Interviewer: The target is a VRR-NUC domain-containing protein, with this sequence: MIVYKERYVKNAPSEEVEQITFFNQLREHKPHLAAVATHIKNEGKRTPGQVAVDKANGMVTGALDINIPGSPTLLIELKKRSKRAKVSDEQVAYAEAASALGCHVYFCWGWEAAWEAVEEWESARR

The starting minibinder is: KKKKKRRRRDDDDDDDDELSEKLEDELYKNYEKFAGMSKSEFKKKLKEFIKENGDDEFDDEDFDYFVDMYFNLVLELRRRKRQ

The two are predicted to dock like this:
């Protein structure tokens, strides 16, 4: 399943601030999830040669940032709350492939949307 | 007859993030200092920063939300540095 939770605000905090806030909330309120939830770093400042090596090493263009292992696994792409934060075609393709394998996939603008995704996912797996 | 006005806002979407980018740069550089403040001191500093570096159009609700988010950010960065 793939779900979109769009929210916007002027002077939106960066994606990184939203992500740090999300993991802080997990550690404080859902420590069992925080123990296994991870940020998958897909890209950073790299030369084209470094990117080529990373892809050869299994990096997947469009892989989502947040992985919470489970039955099923929850995948979250966290975006800053700006209309300019678009979902790429590569992210959609990854989400479709992951959903076909049984993952729950959420595109979330802001940490609060990501929090709702966690709660919905927890409810769905009862 | 057309009046020449400033160019349209489509490019200005990048400018909507300029304040938050400047603020976050400052917070990441100086989080130990900011984390040492009370929340009310931090709120006052944030308000001063916005006044000096941007416009004054922050909603009170949005401002309180950002104060809370950014204060918790600097607290977490300090906590992780000490580990």
């Amino acid at each position: 399943m793939i779900v979109y939770k769009e929210r916007y605000v002027k002077n939106a905090p960066s994606e990184e601030v939203e992500q740090i806030t999300f993991f802080n909330q997990l550690r404080e309120h859902k420590p069992h999830l925080a123990a296994v939830a991870t940020h998958i770093k897909n890209e950073g400042k790299r030369t084209p040669g470094q990117v080529a090596v990373d892809k050869a090493n299994g990096m997947v263009t469009g892989a989502l940032d947040i992985n919470i292992p489970g039955s099923p696994t929850l995948l979250i792409e966290l975006k800053k709350r700006s209309k300019r934060a678009k979902v790429s075609d590569e992210q959609v393709a990854y989400a479709e492939a992951a959903s076909a394998l049984g993952c729950h996939v959420y595109f979330c603008w802001g940490w609060e949307a990501a929090w709702e995704a966690v709660e919905e996912w927890e409810s769905a797996r009862r | 007859k057309k009046k020449k006005k400033r160019r349209r806002r489509d490019d200005d979407d990048d400018d909507d993030d300029e304040l938050s980018e400047k603020l976050e740069d400052e917070l990441y550089k100086n989080y130990e200092k900011f984390a040492g403040m009370s929340k009310s001191e931090f709120k006052k500093k944030l308000k001063e920063f916005i006044k000096e570096n941007g416009d004054d159009e922050f909603d009170d609700e949005d401002f309180d939300y950002f104060v809370d988010m950014y204060f918790n950010l600097v607290l977490e960065l300090r906590r992780r540095k000490r580990q």

Designer: Every structure and outcome here is computed, and none is measured.

Interviewer: How does the binder fare with S20E+E24P+E76R+R80F?

Designer: It ranks far worse than the start, with no reliable placement on the target. Originally, binder Ser20 and Glu24 in helix 2 hydrogen-bond to target Ala12 and Ser14, and binder Glu76 in helix 4 pairs with target Arg27. Proline may distort helix 2 and Arg76 may repel Arg27, but the changes cannot be separated.

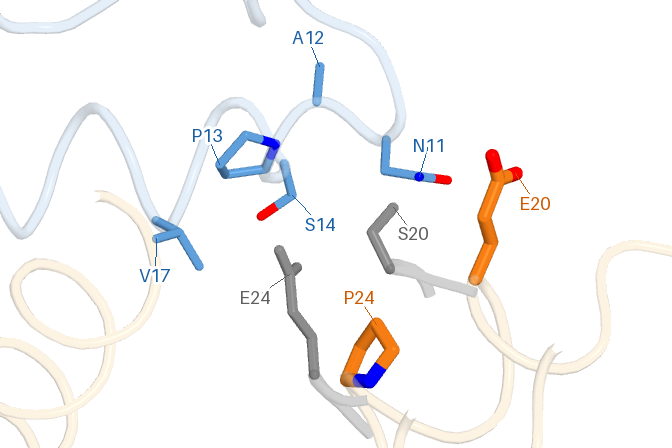
E24P and S20E are laid onto the earlier pose near target Ala12, Ser14 and Val17, with old side chains gray, new ones orange and target residues blue. Only one of the repeated predictions is pictured each time, with dashes for its possible hydrogen bonds; the text counts only contacts that most of the models share.

Interviewer: What about E24D+F58P?

Designer: The modelled interface deteriorates sharply, again without a trustworthy pose. Aspartate keeps the charge of binder Glu24 but may be too short to reach target Ser14. Proline also removes the binder loop's Phe58, which rested against target Asn11.

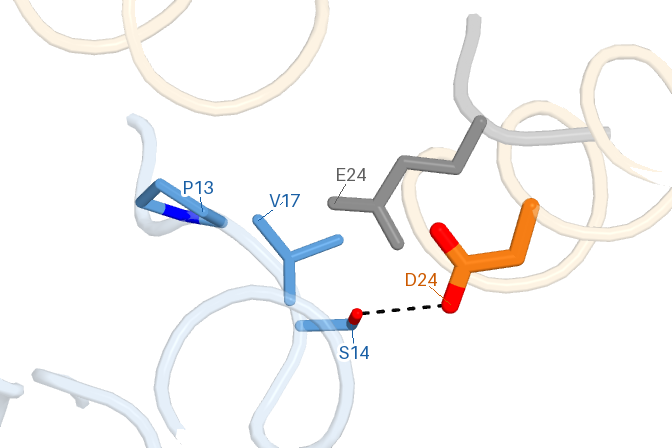
E24D is shown with target Pro13, Ser14 and Val17.

Interviewer: And S20V+I50Y?

Designer: This is expected to help, and it becomes the incumbent. Binder Val20 trades serine's hydrogen bond for packing against target Asn11 and Ala12, while Tyr50 in helix 3 just grazes Asn11. The pose shifts, and binder Asp55 now engages target Lys10 and Asn11. A small nonpolar side chain may suit this target loop, though either change could be responsible.

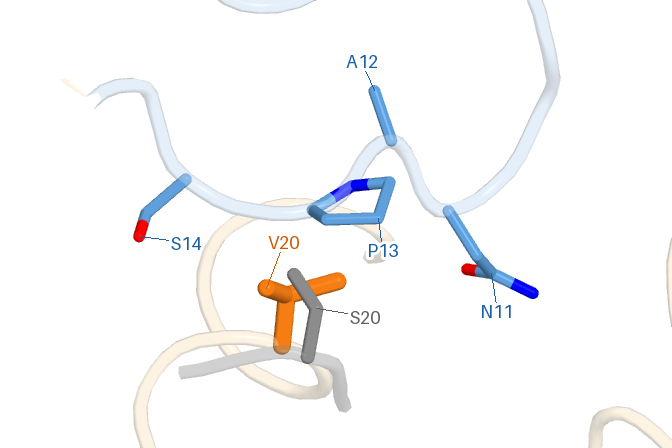
S20V is shown beside target Asn11, Ala12, Pro13 and Ser14.

Interviewer: What does D16V+Y28L+D55Q+M69T do?

Designer: It ranks far below the incumbent. Binder Val16 still touches target Asn11, but Leu28 cannot make tyrosine's hydrogen bond to target Glu16, and neutral Gln55 loses the salt bridge to Lys10. In helix 4, binder Met69 covered target Pro13, Val17 and Glu18, whereas the shorter threonine reaches only Pro13. These losses probably add up.

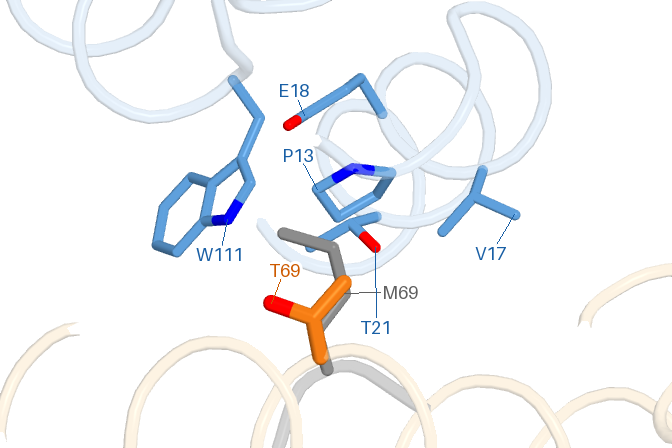
M69T is shown with target Pro13, Val17 and Glu18.

Interviewer: How does K2P+E24Y compare?

Designer: It is expected to hurt. Binder position 2 makes no lasting contact either way, so suspicion falls on position 24. Tyrosine hydrogen-bonds to target Glu16 and still touches Val17, but gives up glutamate's bonds to the backbone and side chain of Ser14. The pose moves, and binder Asp17 loses its salt bridge to target Lys80.

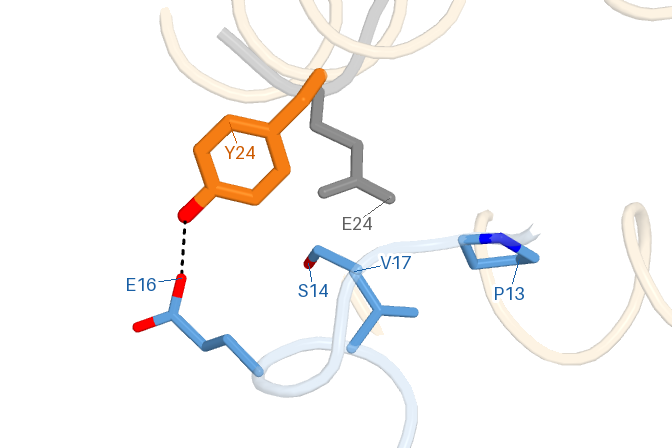
E24Y is shown with target Ser14, Glu16 and Val17.

Interviewer: What happens with D16E+V20K?

Designer: The modelled interface deteriorates badly. In the binder loop, Glu16 gains a salt bridge to target Lys10, but Asp55 loses its own. Binder Lys20 abandons valine's packing against Asn11 and Ala12 and brings a positive charge near target Lys80, a plausible source of repulsion.

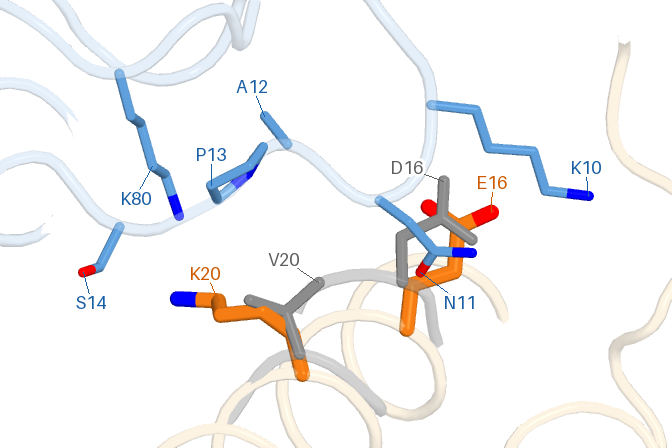
V20K and D16E are shown with target Lys10, Asn11, Ala12 and Lys80.

Interviewer: What about F58Y+D62G+Y70E+R80Q?

Designer: This candidate ranks worse. Binder positions 58 and 62 let go of target Asn11 and Val9, and the pose shifts. In helix 4, Glu70 only skims target Pro13 and Val17, a nonpolar patch that probably suits the tyrosine ring better. Binder Gln80 removes a like charge near target Arg27, but any benefit is outweighed.

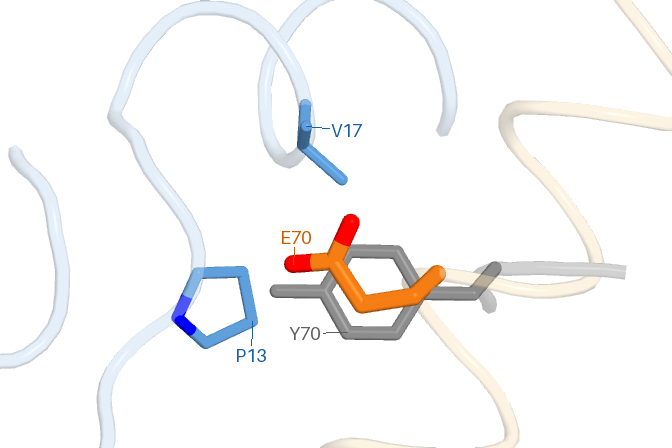
Y70E is shown with target Pro13 and Val17.

Interviewer: And D55A+M69E?

Designer: The modelled interface improves, making this the new incumbent. Binder Glu69 keeps methionine's contact with target Pro13 and Val17 and adds hydrogen bonds to Thr21 and Trp111, despite lying near the negative Glu18. Ala55 gives up aspartate's bonds to Lys10 and Asn11, but the pose shifts and binder Asp15 and Asp16 hydrogen-bond to Asn11 instead. The new bonds may explain the gain, though neither change is tested alone.

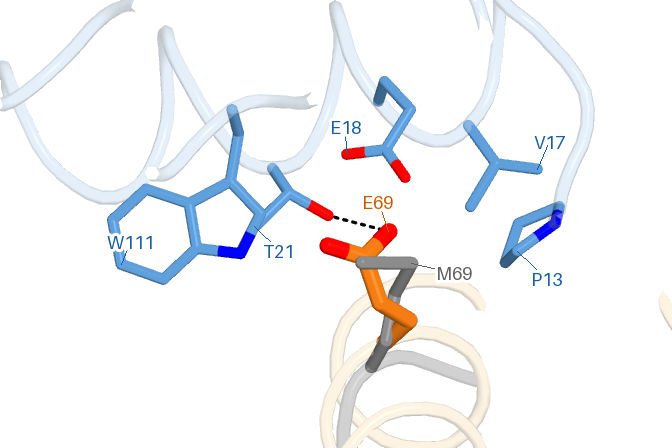
M69E is shown with target Pro13, Val17, Glu18, Thr21 and Trp111.

Interviewer: Where does E57D+F66N land?

Designer: About level with the incumbent, which stays. In helix 4, binder Phe66 lay against target Val9 and Pro13. Asparagine keeps Pro13 and hydrogen-bonds to the backbone of Lys10 and Asn11, while the loop's Asp57 hardly reaches Lys10. Binder Asp15 and Asp16 lose their bonds to Asn11, so this looks like an even trade.

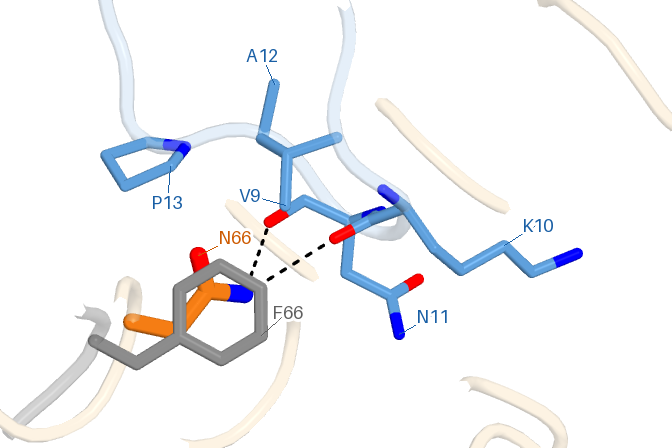
F66N is shown with target Val9, Lys10, Asn11 and Pro13.

Interviewer: How about D17S+R79M?

Designer: It is expected to hurt a great deal. Binder Asp17 in helix 2 formed a salt bridge with target Arg84, which serine cannot replace, and binder Asp13 loses its bridge to that arginine too. Binder Arg79 only brushed target Asn24, and methionine makes no lasting contact, so the lost charge pairing is the likelier cause.

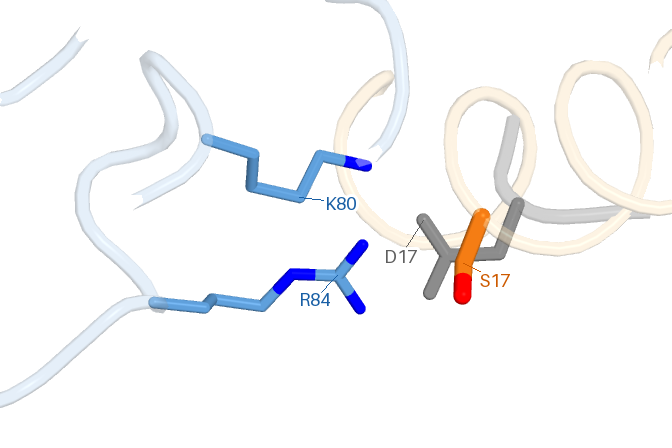
D17S is shown with target Lys80 and Arg84.

Interviewer: What comes of D13E+D14L+E69K+Y70S?

Designer: It ranks far worse, and the binder finds no dependable position. Lys69 reverses the charge that hydrogen-bonded to target Thr21 and Trp111, and Ser70 removes the ring covering Pro13 and Val17. The other changes alter binder aspartates that met target Arg84 and Lys10. Blame cannot be assigned to any one of them.

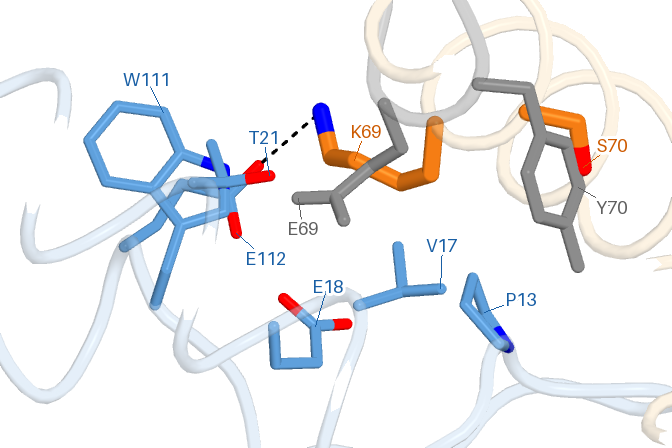
E69K and Y70S are shown with target Pro13, Val17, Thr21 and Trp111.

Interviewer: And D17Y+E24T+A55S+N72Y?

Designer: The modelled interface deteriorates severely, leaving no credible pose. Binder Ala55 contributed little contact, but Asp17 paired with target Arg84, Glu24 bonded to Ser14, and Asn72 in helix 4 bonded to Thr21 and Asn24. Replacing these polar anchors together may be more than the interface tolerates.

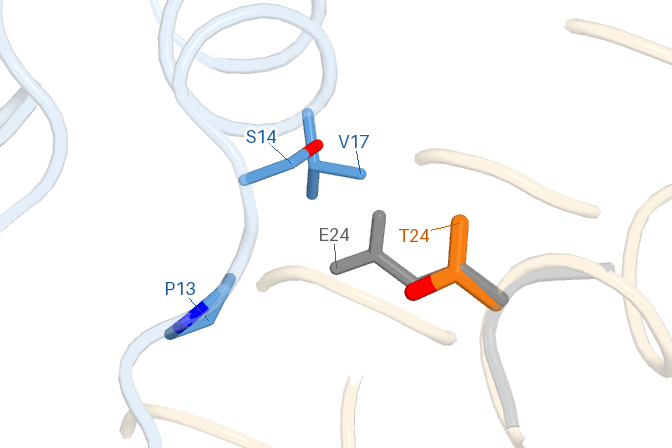
E24T is laid onto the earlier pose beside target Pro13, Ser14 and Val17.

Interviewer: What is the prediction for D16E+R78Y?

Designer: It ranks worse than the incumbent. Binder position 78 stays clear of the target. The longer Glu16 lies against target Lys10 and Asn11 and still hydrogen-bonds to Asn11, but its binder neighbours Asp14 and Asp15 lose their hold on those residues. The loop may fit better with aspartate, although contacts are gained elsewhere and the explanation is uncertain.

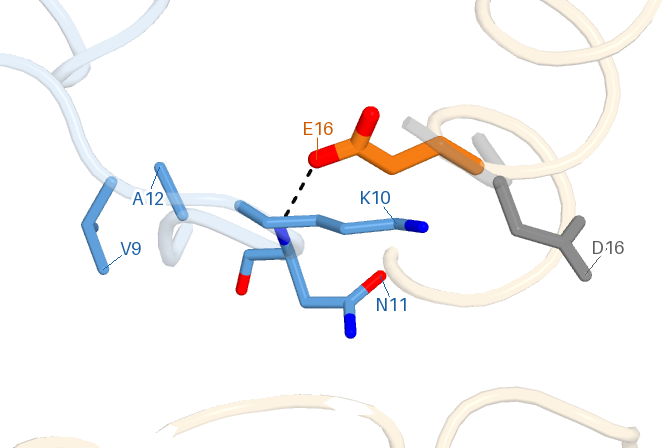
D16E is shown with target Lys10 and Asn11.

Interviewer: What about D25K+F66N?

Designer: The ranking is essentially unchanged, so neither change is kept. Binder position 25 in helix 2 has no steady partner with either charge. Asn66 again exchanges packing against target Val9 for hydrogen bonds to the Lys10 and Asn11 backbone, suggesting that this site accepts either a ring or a small amide.

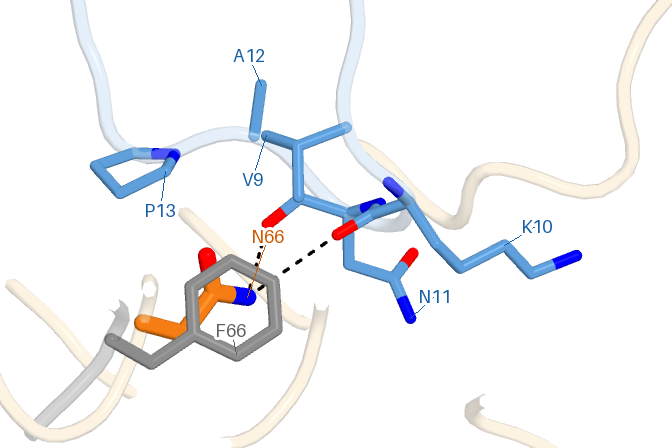
F66N is shown beside target Val9, Lys10, Asn11 and Pro13.

Interviewer: How does D68F+N72Q do?

Designer: It roughly ties with the incumbent and is not carried forward. Binder Asp68 in helix 4 had no stable contact, whereas phenylalanine settles against target Thr21, Gln25 and Trp111. However, Gln72 keeps only the bond to Asn24, dropping Thr21, and binder Tyr65 loses target Pro13 and Glu18. Gains and losses may cancel.

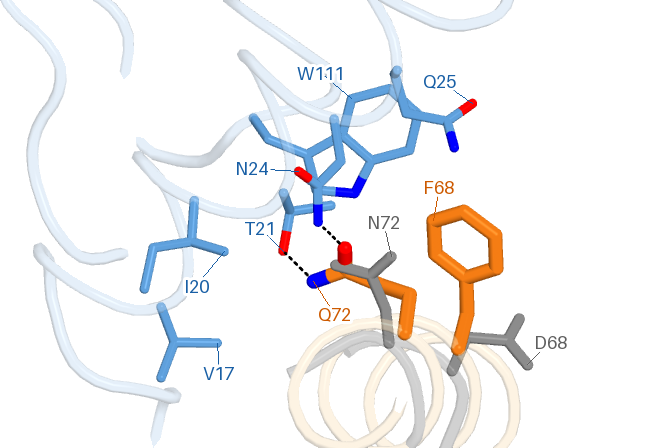
N72Q and D68F are shown with target Thr21, Asn24, Gln25 and Trp111.

Interviewer: And D13L+E57D+Y65S+D68F?

Designer: This ranks better and takes over as the incumbent. Binder Phe68 again covers target Thr21, Gln25 and Trp111, and Glu69 swaps its hydrogen bonds for a salt bridge to Arg81. Ser65 gives up tyrosine's broad contact around Arg81 and Trp111, Leu13 at the end of helix 1 loses the bridge to Arg84, and Asp57 stays clear. Perhaps the smaller serine makes room for its neighbours, but Phe68 brought no net gain before, so the credit belongs to the combination.

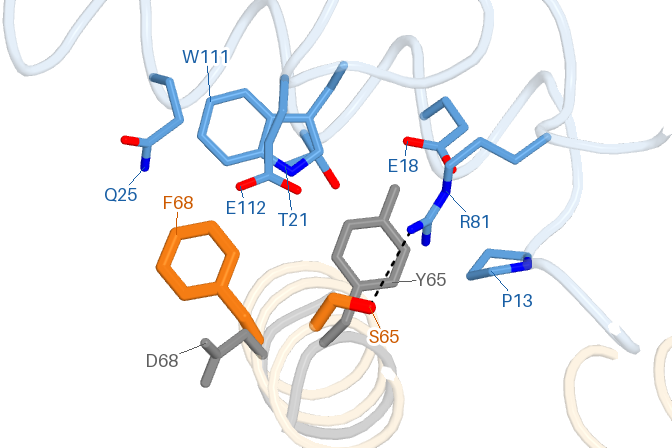
Y65S and D68F are shown with target Thr21, Gln25, Arg81 and Trp111.

Interviewer: What does F66H+Y70I do?

Designer: It is expected to hurt. Binder His66 loses target Val9 but keeps Pro13 and bonds to the Asn11 backbone, much as the tolerated asparagine did. Ile70 loses Val17 and scarcely meets Pro13, making the missing tyrosine the stronger suspect. The pose also shifts, and binder Asp15 and Asp16 lose their bonds to Asn11.

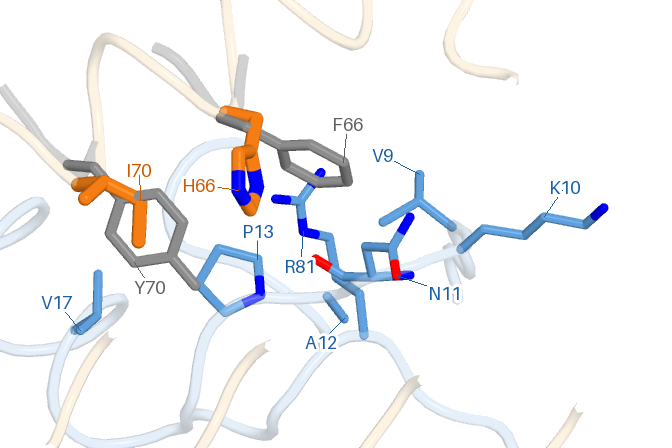
F66H and Y70I are shown with target Val9, Asn11, Pro13 and Val17.

Interviewer: Which design comes out best overall?

Designer: The one carrying S20V+I50Y, D55A+M69E and D13L+E57D+Y65S+D68F. It ranks far better than the start, and its interface is predicted with confidence. Its sequence is: KKKKKRRRRDDDLDDDDELVEKLEDELYKNYEKFAGMSKSEFKKKLKEFYKENGADDFDDEDFDSFVFEYFNLVLELRRRKRQ

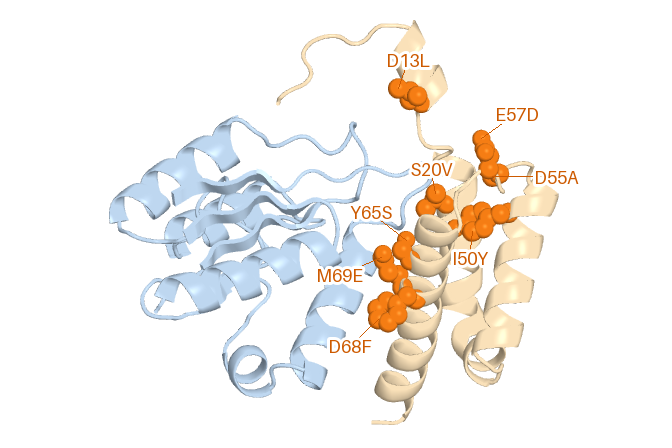
The final complex shows the target in pale blue and the binder in pale orange, with side chains that differ from the start as orange spheres.

Interviewer: What does this target want from a binder?

Designer: The predictions favor acidic and hydrogen-bonding groups along its loops: binder Asp15 and Asp16 at target Asn11, Asp17 at Arg84, and Glu24 at Ser14. Nearby, they favor a small nonpolar Val20 against Asn11, and Tyr28 bonded to target Glu16.

From helix 4, they favor binder Tyr70 over target Pro13 and Val17, Leu73 against Ile20, and Glu69 and Glu76 paired with Arg81 and Arg27. Phe68 against Thr21, Gln25 and Trp111 appears in the best design alongside a small Ser65. Position 66 accepts phenylalanine or asparagine.

The predictions argue against replacing binder Asp17, Glu24 or Tyr70, lengthening Asp16, or putting lysine at 20 or 69. Because the changes all came in groups, these preferences are inferences, best supported where different replacements point the same way.